Substitutions in a minibinder directed at a rhodanese-like domain

The site on this rhodanese-like domain-containing protein from Roseobacteraceae posed a problem of mixed chemistry. Arginine and lysine side chains, charged at their tips but hydrocarbon along their stems, lay beside leucine and valine residues. A binder had to accommodate both kinds of surface without burying an unpaired charge. All structures and binding outcomes here were computed, and none was measured.

Target sequence: MSPTEAHQAAQTGDILLVDIRRPDEWQKTGVPLHALTLDLRMQEFVSELQEARASHNQPIAVICARGVRSAKLSRQLEKAGIGPIFDVSEGMLGSRLGPGWLGHGLPVRKVQ

Starting binder sequence: SREEVEELMEYVLERWERLSDRELEEIMREMIRRAMGRDNEELREVARELIRERPKLAPEDLLDLFLMEIMFRQ

Predicted starting complex, target first:
């Protein structure tokens, strides 16, 4: 899923977009404007993720810095039967696939 | 316990540049024992895979990925 597609789908509520990075990373860049922040290290990560969904079938998209963490997490969620799941593979900072959320100039919000 | 695993993660972060791949693997194996109460072959293979990617990963990212893999197997 491209950053632009994820932004549009999160804006309408068609997906749950989740920034899975560490809090210090959120502070450095901001987070996607319509994203839930949920630290991947949180012991309750999966239960918090499921509780945040509008329905048990709402698609989830996960984003990290450069697509490595989100790719591995999306595979683990799929194995656990959690989905539909999408990976925002460009990440916040960019990867070989593209310039990322920030490189596309997509909106961010500050995290408190 | 999760607290013991987090202490080992901090130990690794403080010494990242001085740790050989072998030393890092041994510490990650200890994280498995502290998290699971036993050894786990699948998680040891995950550790070796992550260490092969070590030159391309920030220390914090490698450790977050390993913790994620542990959590999915608890």
């Amino acid at each position: 899923m491209s950053p632009t597609e994820a932004h549009q789908a999160a804006q309408t509520g068609d997906i749950l977009l989740v920034d899975i990075r560490r809090p210090d990373e959120w502070q450095k860049t901001g987070v996607p404007l319509h994203a839930l922040t949920l630290d991947l290290r949180m012991q309750e990560f999966v239960s918090e993720l499921q509780e945040a969904r509008a329905s048990h079938n709402q698609p989830i998209a996960v984003i990290c810095a450069r697509g490595v963490r989100s790719a591995k997490l999306s595979r683990q969620l799929e194995k656990a039967g959690i989905g539909p799941i999408f990976d925002v593979s460009e990440g916040m900072l960019g990867s070989r696939l593209g310039p990322g959320w920030l490189g596309h100039g997509l909106p961010v919000r500050k995290v408190q | 316990s999760r607290e013991e695993v987090e202490e080992l993660m901090e130990y690794v972060l403080e010494r990242w540049e001085r740790l050989s791949d072998r030393e890092l693997e041994e510490i990650m194996r200890e994280m498995i024992r502290r998290a699971m109460g036993r050894d786990n072959e699948e998680l040891r293979e995950v550790a070796r895979e992550l260490i092969r990617e070590r030159p391309k990963l920030a220390p914090e990212d490698l450790l977050d990925l390993f913790l994620m893999e542990i959590m999915f197997r608890q």

The 74-residue binder presented mainly its fourth helix to the target. At each step a script made substitutions in the best binder so far, called the template, and the variant was compared with that template. Substitutions always refer to the binder, and target residues are identified as such.

Step 1, D64S+F72R, was strongly disfavored by the calculation. Binder D64 had formed salt bridges with target R22 and R69, while binder F72 had rested against target V46, L73, Q76 and L77. The variant could not be placed reliably. It both removed a charge partner and brought a charge to a largely nonpolar patch, and either could have been responsible.

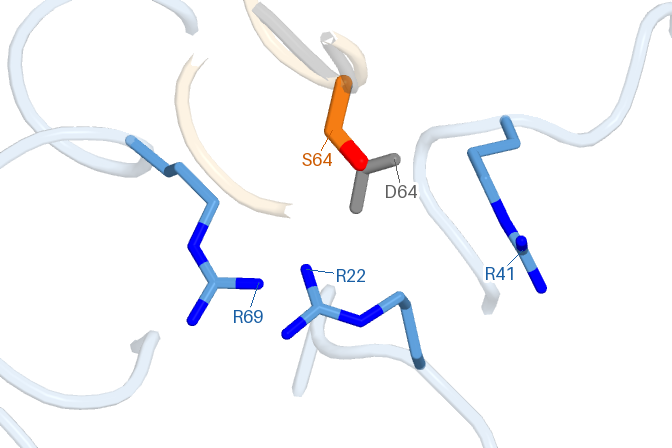
D64S overlaid on the template's pose near target R22, R41 and R69, with the old side chain gray, the new one orange and target residues blue. Here and below, any dashes link polar atoms that lie close in one sampled model; the discussion ignores those that don't recur across predictions.

With E41S+F72R in step 2, predicted affinity fell sharply, and again no dependable binding mode emerged. Binder E41 had made no lasting contact with the target, so suspicion fell on F72R. An arginine would be costly to strip of water against the leucines that the phenyl ring had covered.

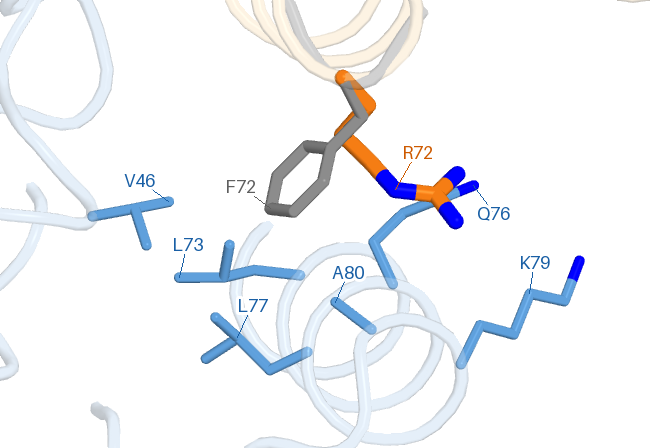
F72R overlaid on the template's pose near target V46, L73, Q76 and L77.

The calculation also weighed heavily against E60A+F72Y in step 3, leaving the position of the binder uncertain. Alanine shortened a side chain that had leaned on target R22. Tyrosine kept the ring at binder position 72 but added a hydroxyl, which may have lacked a partner in the nonpolar patch. The two effects could not be separated.

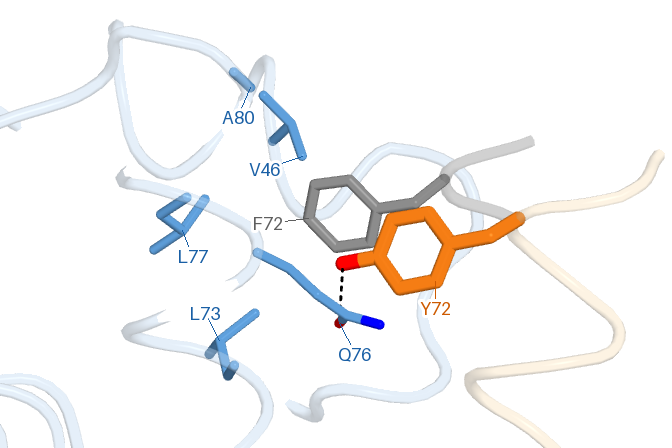
F72Y beside target V46, L73, Q76 and L77.

In step 4, L13M+L65I raised predicted affinity and became the template. Binder position 13 had no persistent target contact before or after, and isoleucine at 65 lay against target R69 and K72 as leucine had. Elsewhere, binder E53 gained a salt bridge with target K72, and binder E69 settled against target Q76. The branched isoleucine may have adjusted the fit of the helix, although neither substitution was tested alone.

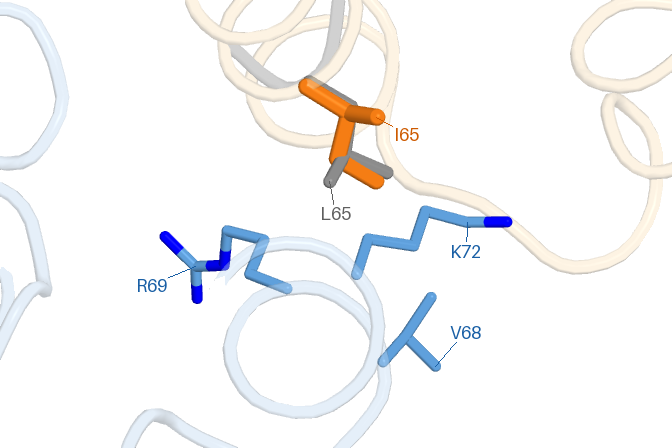
L65I beside target V68, R69 and K72.

L50M+I65V, in step 5, left predicted affinity essentially unchanged, and the template was retained. Binder position 50 lost a marginal contact with target K72, while valine at 65 kept target R69 and K72 and also met target V68. Salt bridges from binder E53 to target K72 and from binder D61 to target R22 disappeared. A smaller branched side chain thus seemed tolerable at 65, and those bridges seemed dispensable.

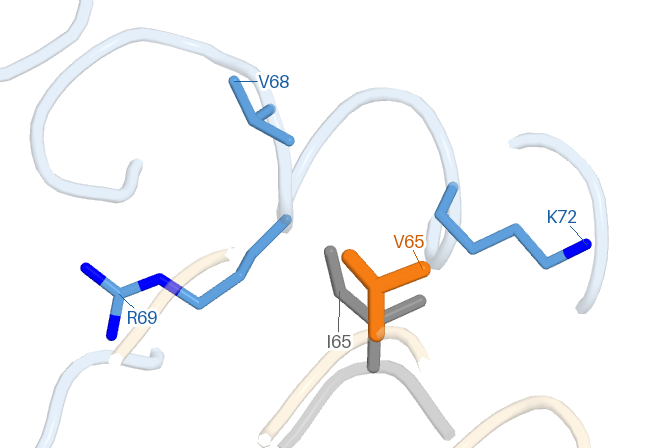
I65V beside target V68, R69 and K72.

Step 6 introduced R2P+F72I, and predicted affinity dropped steeply, with no credible placement of the binder. Binder R2 had hydrogen-bonded to the backbone of target R41 and lain against target Q43, and proline had no donor for such a bond. Isoleucine at 72 remained nonpolar but lacked the reach and flat face of phenylalanine. Both losses plausibly mattered.

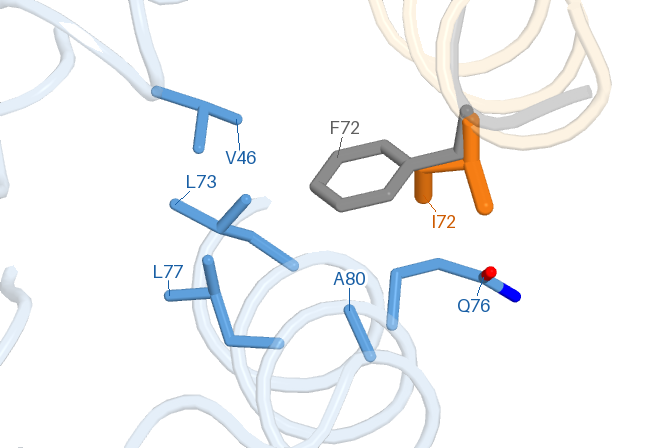
F72I overlaid on the template's pose near target V46, L73, Q76 and L77.

L50F+D64L was strongly disfavored in step 7, and its complex could not be modelled with confidence. Binder L50 had only grazed target K72, whereas binder D64 had paired with target R22 and R69. Leucine probably left those arginines without their shared counter-charge, though crowding by the new phenylalanine could not be excluded.

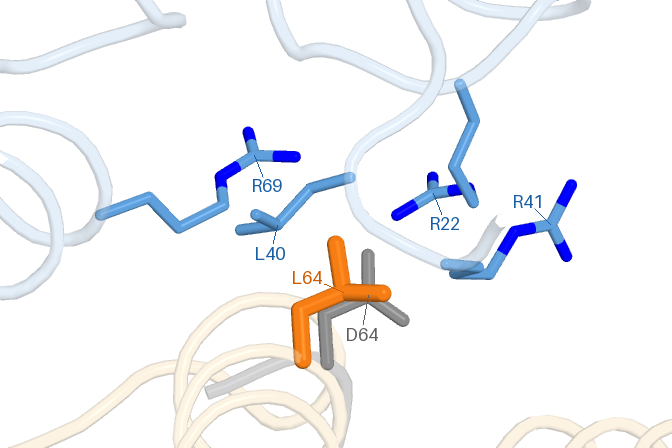
D64L among target R22, L40, R41 and R69.

A large fall in predicted affinity followed L57Q+M71V in step 8. Binder loop residue 57 lost its faint contact with target V68. Binder M71 had lain along target R41, but valine only brushed target Q43, and binder R2 lost its own contact with that glutamine. Valine was presumably too short to fill the space that methionine had occupied.

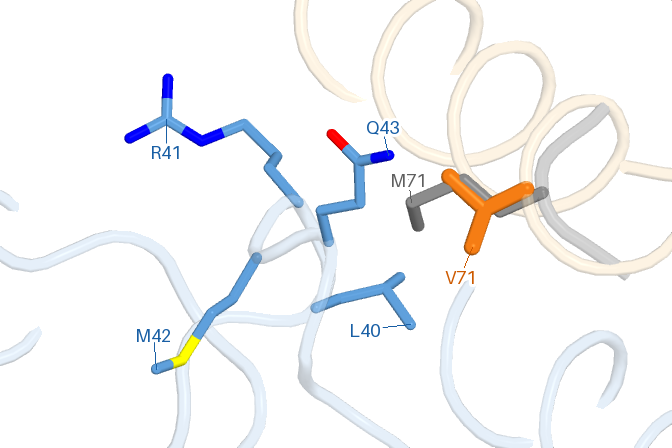
M71V beside target L40, R41, M42 and Q43.

Step 9 combined D61L+I65M, which the calculation strongly disfavored. Binder D61 had formed salt bridges with target R22 and R69, and binder I65 had covered target R69 and K72. No trustworthy pose remained. Since leucine, isoleucine and valine had all been accommodated at 65, the lost carboxylate seemed the likelier cause, although methionine might also have fitted poorly.

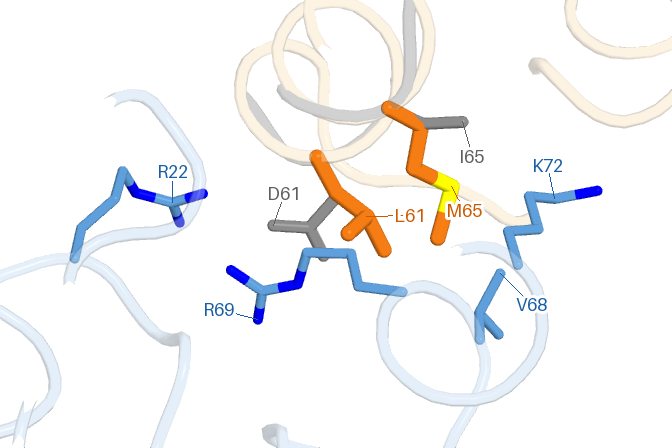
D61L+I65M overlaid on the template's pose near target R22, V68, R69 and K72.

Predicted affinity fell markedly with R2V+E53D in step 10. Valine gave up the hydrogen bond from binder R2 to the backbone of target R41 and the contact with target Q43. The shorter aspartate at 53 no longer reached target K72, and binder D64 packed less closely against target R22. Because the bridge from binder E53 had vanished without net cost in step 5, the missing arginine was the more probable explanation.

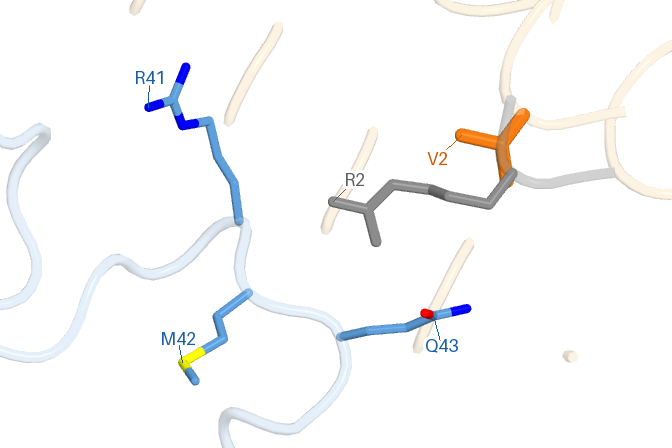
R2V beside target R41, M42 and Q43.

For D64S+E69P in step 11, the calculation returned a much less favorable result, and the binder shifted on the target. Serine at 64 lost the salt bridges to target R22 and R69 and merely skimmed target L40 and R41. Proline at 69 still touched target Q76 but lost the hydrogen bond to it, and probably distorted the fourth helix. Binder R2 came away from the target, and new contacts from the third helix region to target V68 and K72 did not compensate.

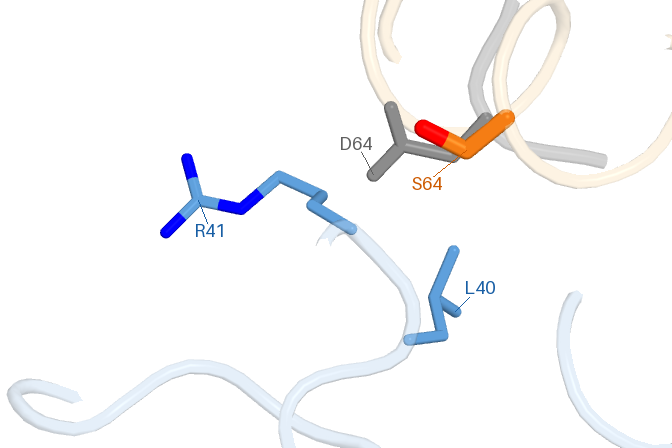
D64S near target L40 and R41, with the old binder overlaid on the new pose.

Step 12, E53Q+D61P, lowered predicted affinity greatly and yielded no well-defined complex. Both substitutions removed acids, binder E53 having paired with target K72 and binder D61 with target R22 and R69. Proline, which lacks a backbone amide hydrogen, may also have disturbed the start of the fourth helix.

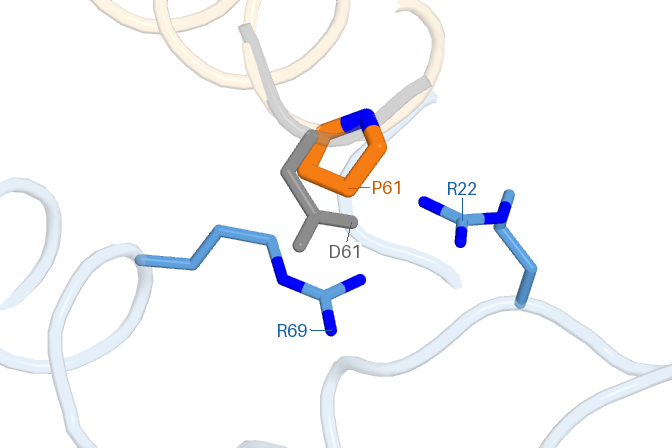
D61P overlaid on the template's pose near target R22 and R69.

A58D+D64S was disfavored in step 13, though less severely than the earlier pairs containing D64S. Binder position 58 stayed clear of the target. Serine at 64 touched target R69 but formed neither of the aspartate's salt bridges. Binder E60 took over a bridge to target R22, which may have softened the loss. The result suggested that D64S carried a cost that F72R and E69P had compounded.

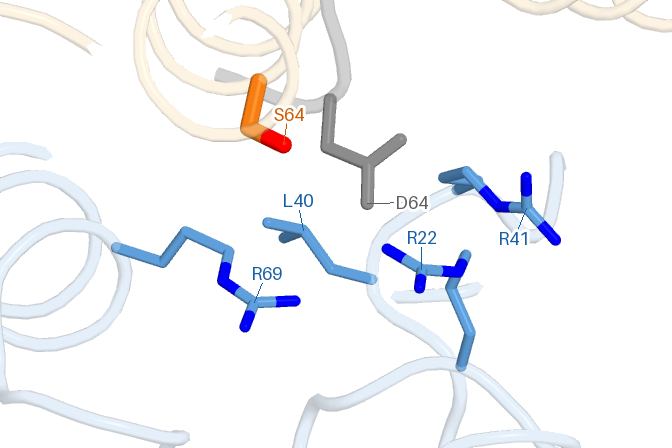
D64S among target R22, L40, R41 and R69.

In step 14, F72N+R73D sent predicted affinity far down, and the binder had no convincing placement. Replacing binder R73 with aspartate could in principle have relieved repulsion from target K79. Any such benefit was probably outweighed by the small, polar asparagine at 72, which was ill suited to covering target V46, L73 and L77.

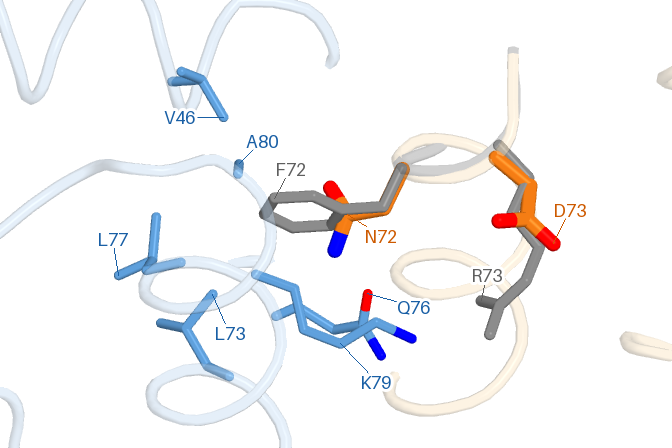
F72N+R73D overlaid on the template's pose near target V46, L73, Q76, L77 and K79.

The calculation disfavored E42S+E53Y in step 15. Binder E42 and E53 had formed salt bridges with target K79 and K72, respectively, and neither replacement held a contact. Binder I65 gained target V68, and binder R73 no longer lay close to target K79. The decline may have reflected the loss of both peripheral charge pairs together.

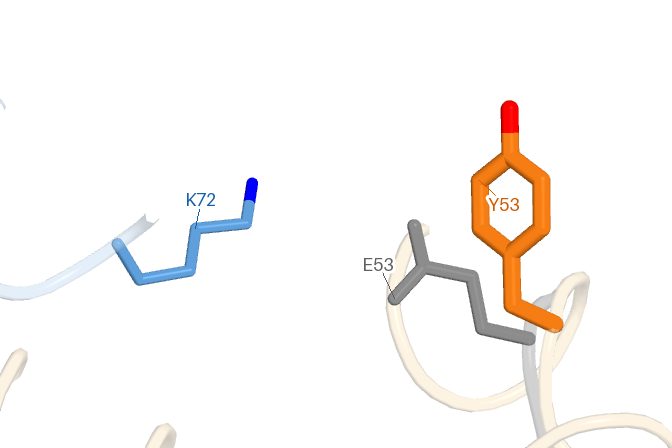
E53Y near target K72.

M68N+M71Q, tested in step 16, caused a steep decline in predicted affinity. Binder M68 had spanned target L40, K72 and L73, but asparagine retained only target L40. Glutamine at 71 made glancing contacts with target R41, M42 and Q43 in place of firm packing on the arginine. Polar amides appeared to be poor replacements for this pair of nonpolar side chains.

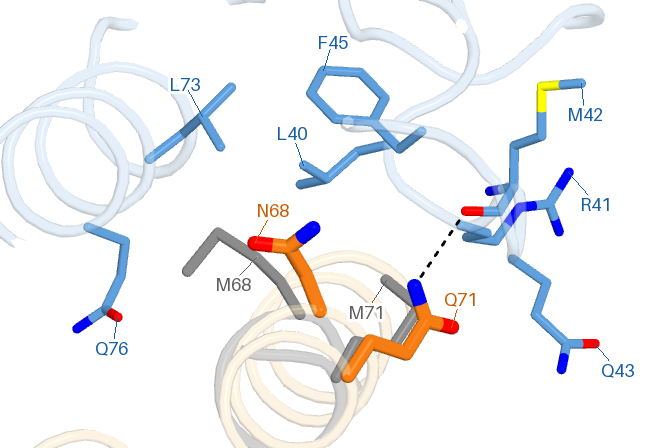
M68N+M71Q among target L40, R41, F45 and L73.

Step 17, E60I+M68I, was favored by the calculation and became the template. Isoleucine at 60 kept the contact with target R22 and added target R69, plausibly lying along their hydrocarbon stems. Isoleucine at 68 kept target L40, K72 and L73 and added target Q76. Binder R2 gained a hydrogen bond to the backbone of target M42, and binder M9 met target R41. The same salt bridges lapsed as in step 5. Broader packing probably explained the gain, which could not be assigned to either substitution alone.

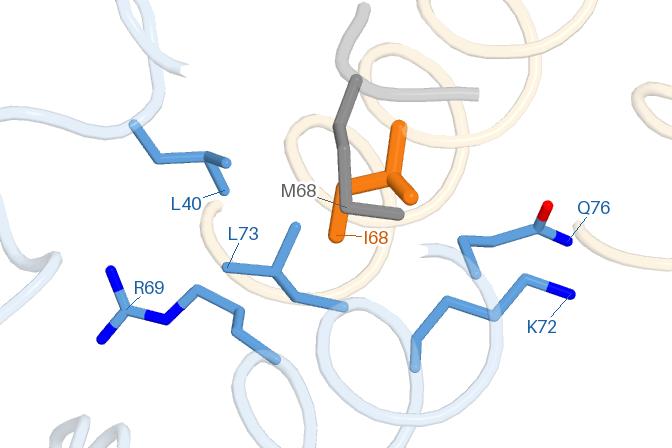
M68I among target L40, K72, L73 and Q76.

With R2K+F72W in step 18, predicted affinity fell by a wide margin. Lysine kept the charge of binder R2 but lost its hydrogen bonds to the backbone of target R41 and M42, suggesting a need for the guanidinium group. Binder F72 had contacted target L73, Q76, L77 and A80 in this template. The larger tryptophan gained target V46 but lost target L73, and binder M9 parted from target R41.

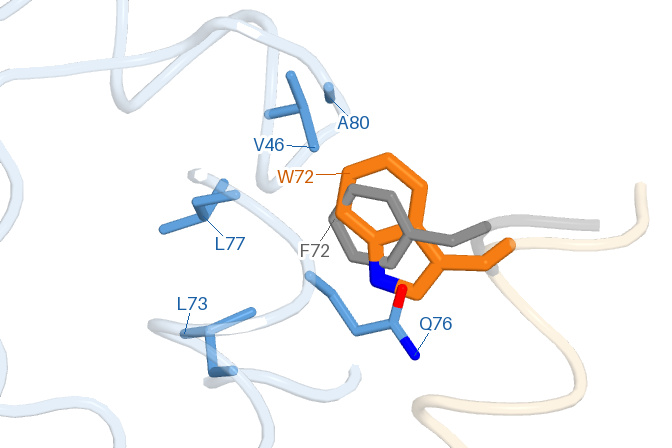
F72W beside target V46, L73, Q76, L77 and A80.

The best design overall was that of step 17, carrying L13M+E60I+L65I+M68I. Its predicted affinity was far above that of the starting binder, and its interface was modelled with confidence.

Final binder sequence: SREEVEELMEYVMERWERLSDRELEEIMREMIRRAMGRDNEELREVARELIRERPKLAPIDLLDIFLIEIMFRQ

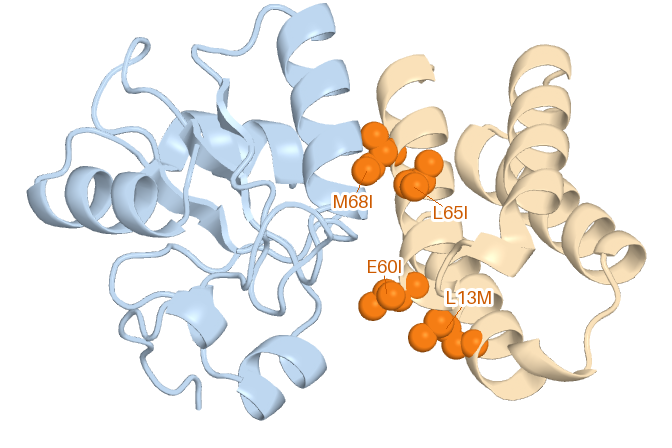
The final complex, with the target pale blue, the binder pale orange and side chains that differ from the start as orange spheres.

For this target, the predictions favored a helix presenting acids beside nonpolar side chains. Binder D64 paired with target R22 and R69, and binder D61 and E69 paired with target R69 and K72, respectively. Isoleucine suited binder positions 60 and 68, and isoleucine or valine suited 65. The nonpolar surface was best served by binder M71 against target L40 and F45 and by binder F72 against target L73, Q76, L77 and A80. From the first helix, binder R2 reached the backbone of target R41 and M42.

Because substitutions came in pairs, these preferences remained inferences. The predictions argued against neutralizing binder D61 or D64, placing proline in the fourth helix, putting polar residues at binder positions 68 and 71, or shortening M71. Every variant that replaced binder R2 or F72 was strongly disfavored, even when the replacements were chemically similar.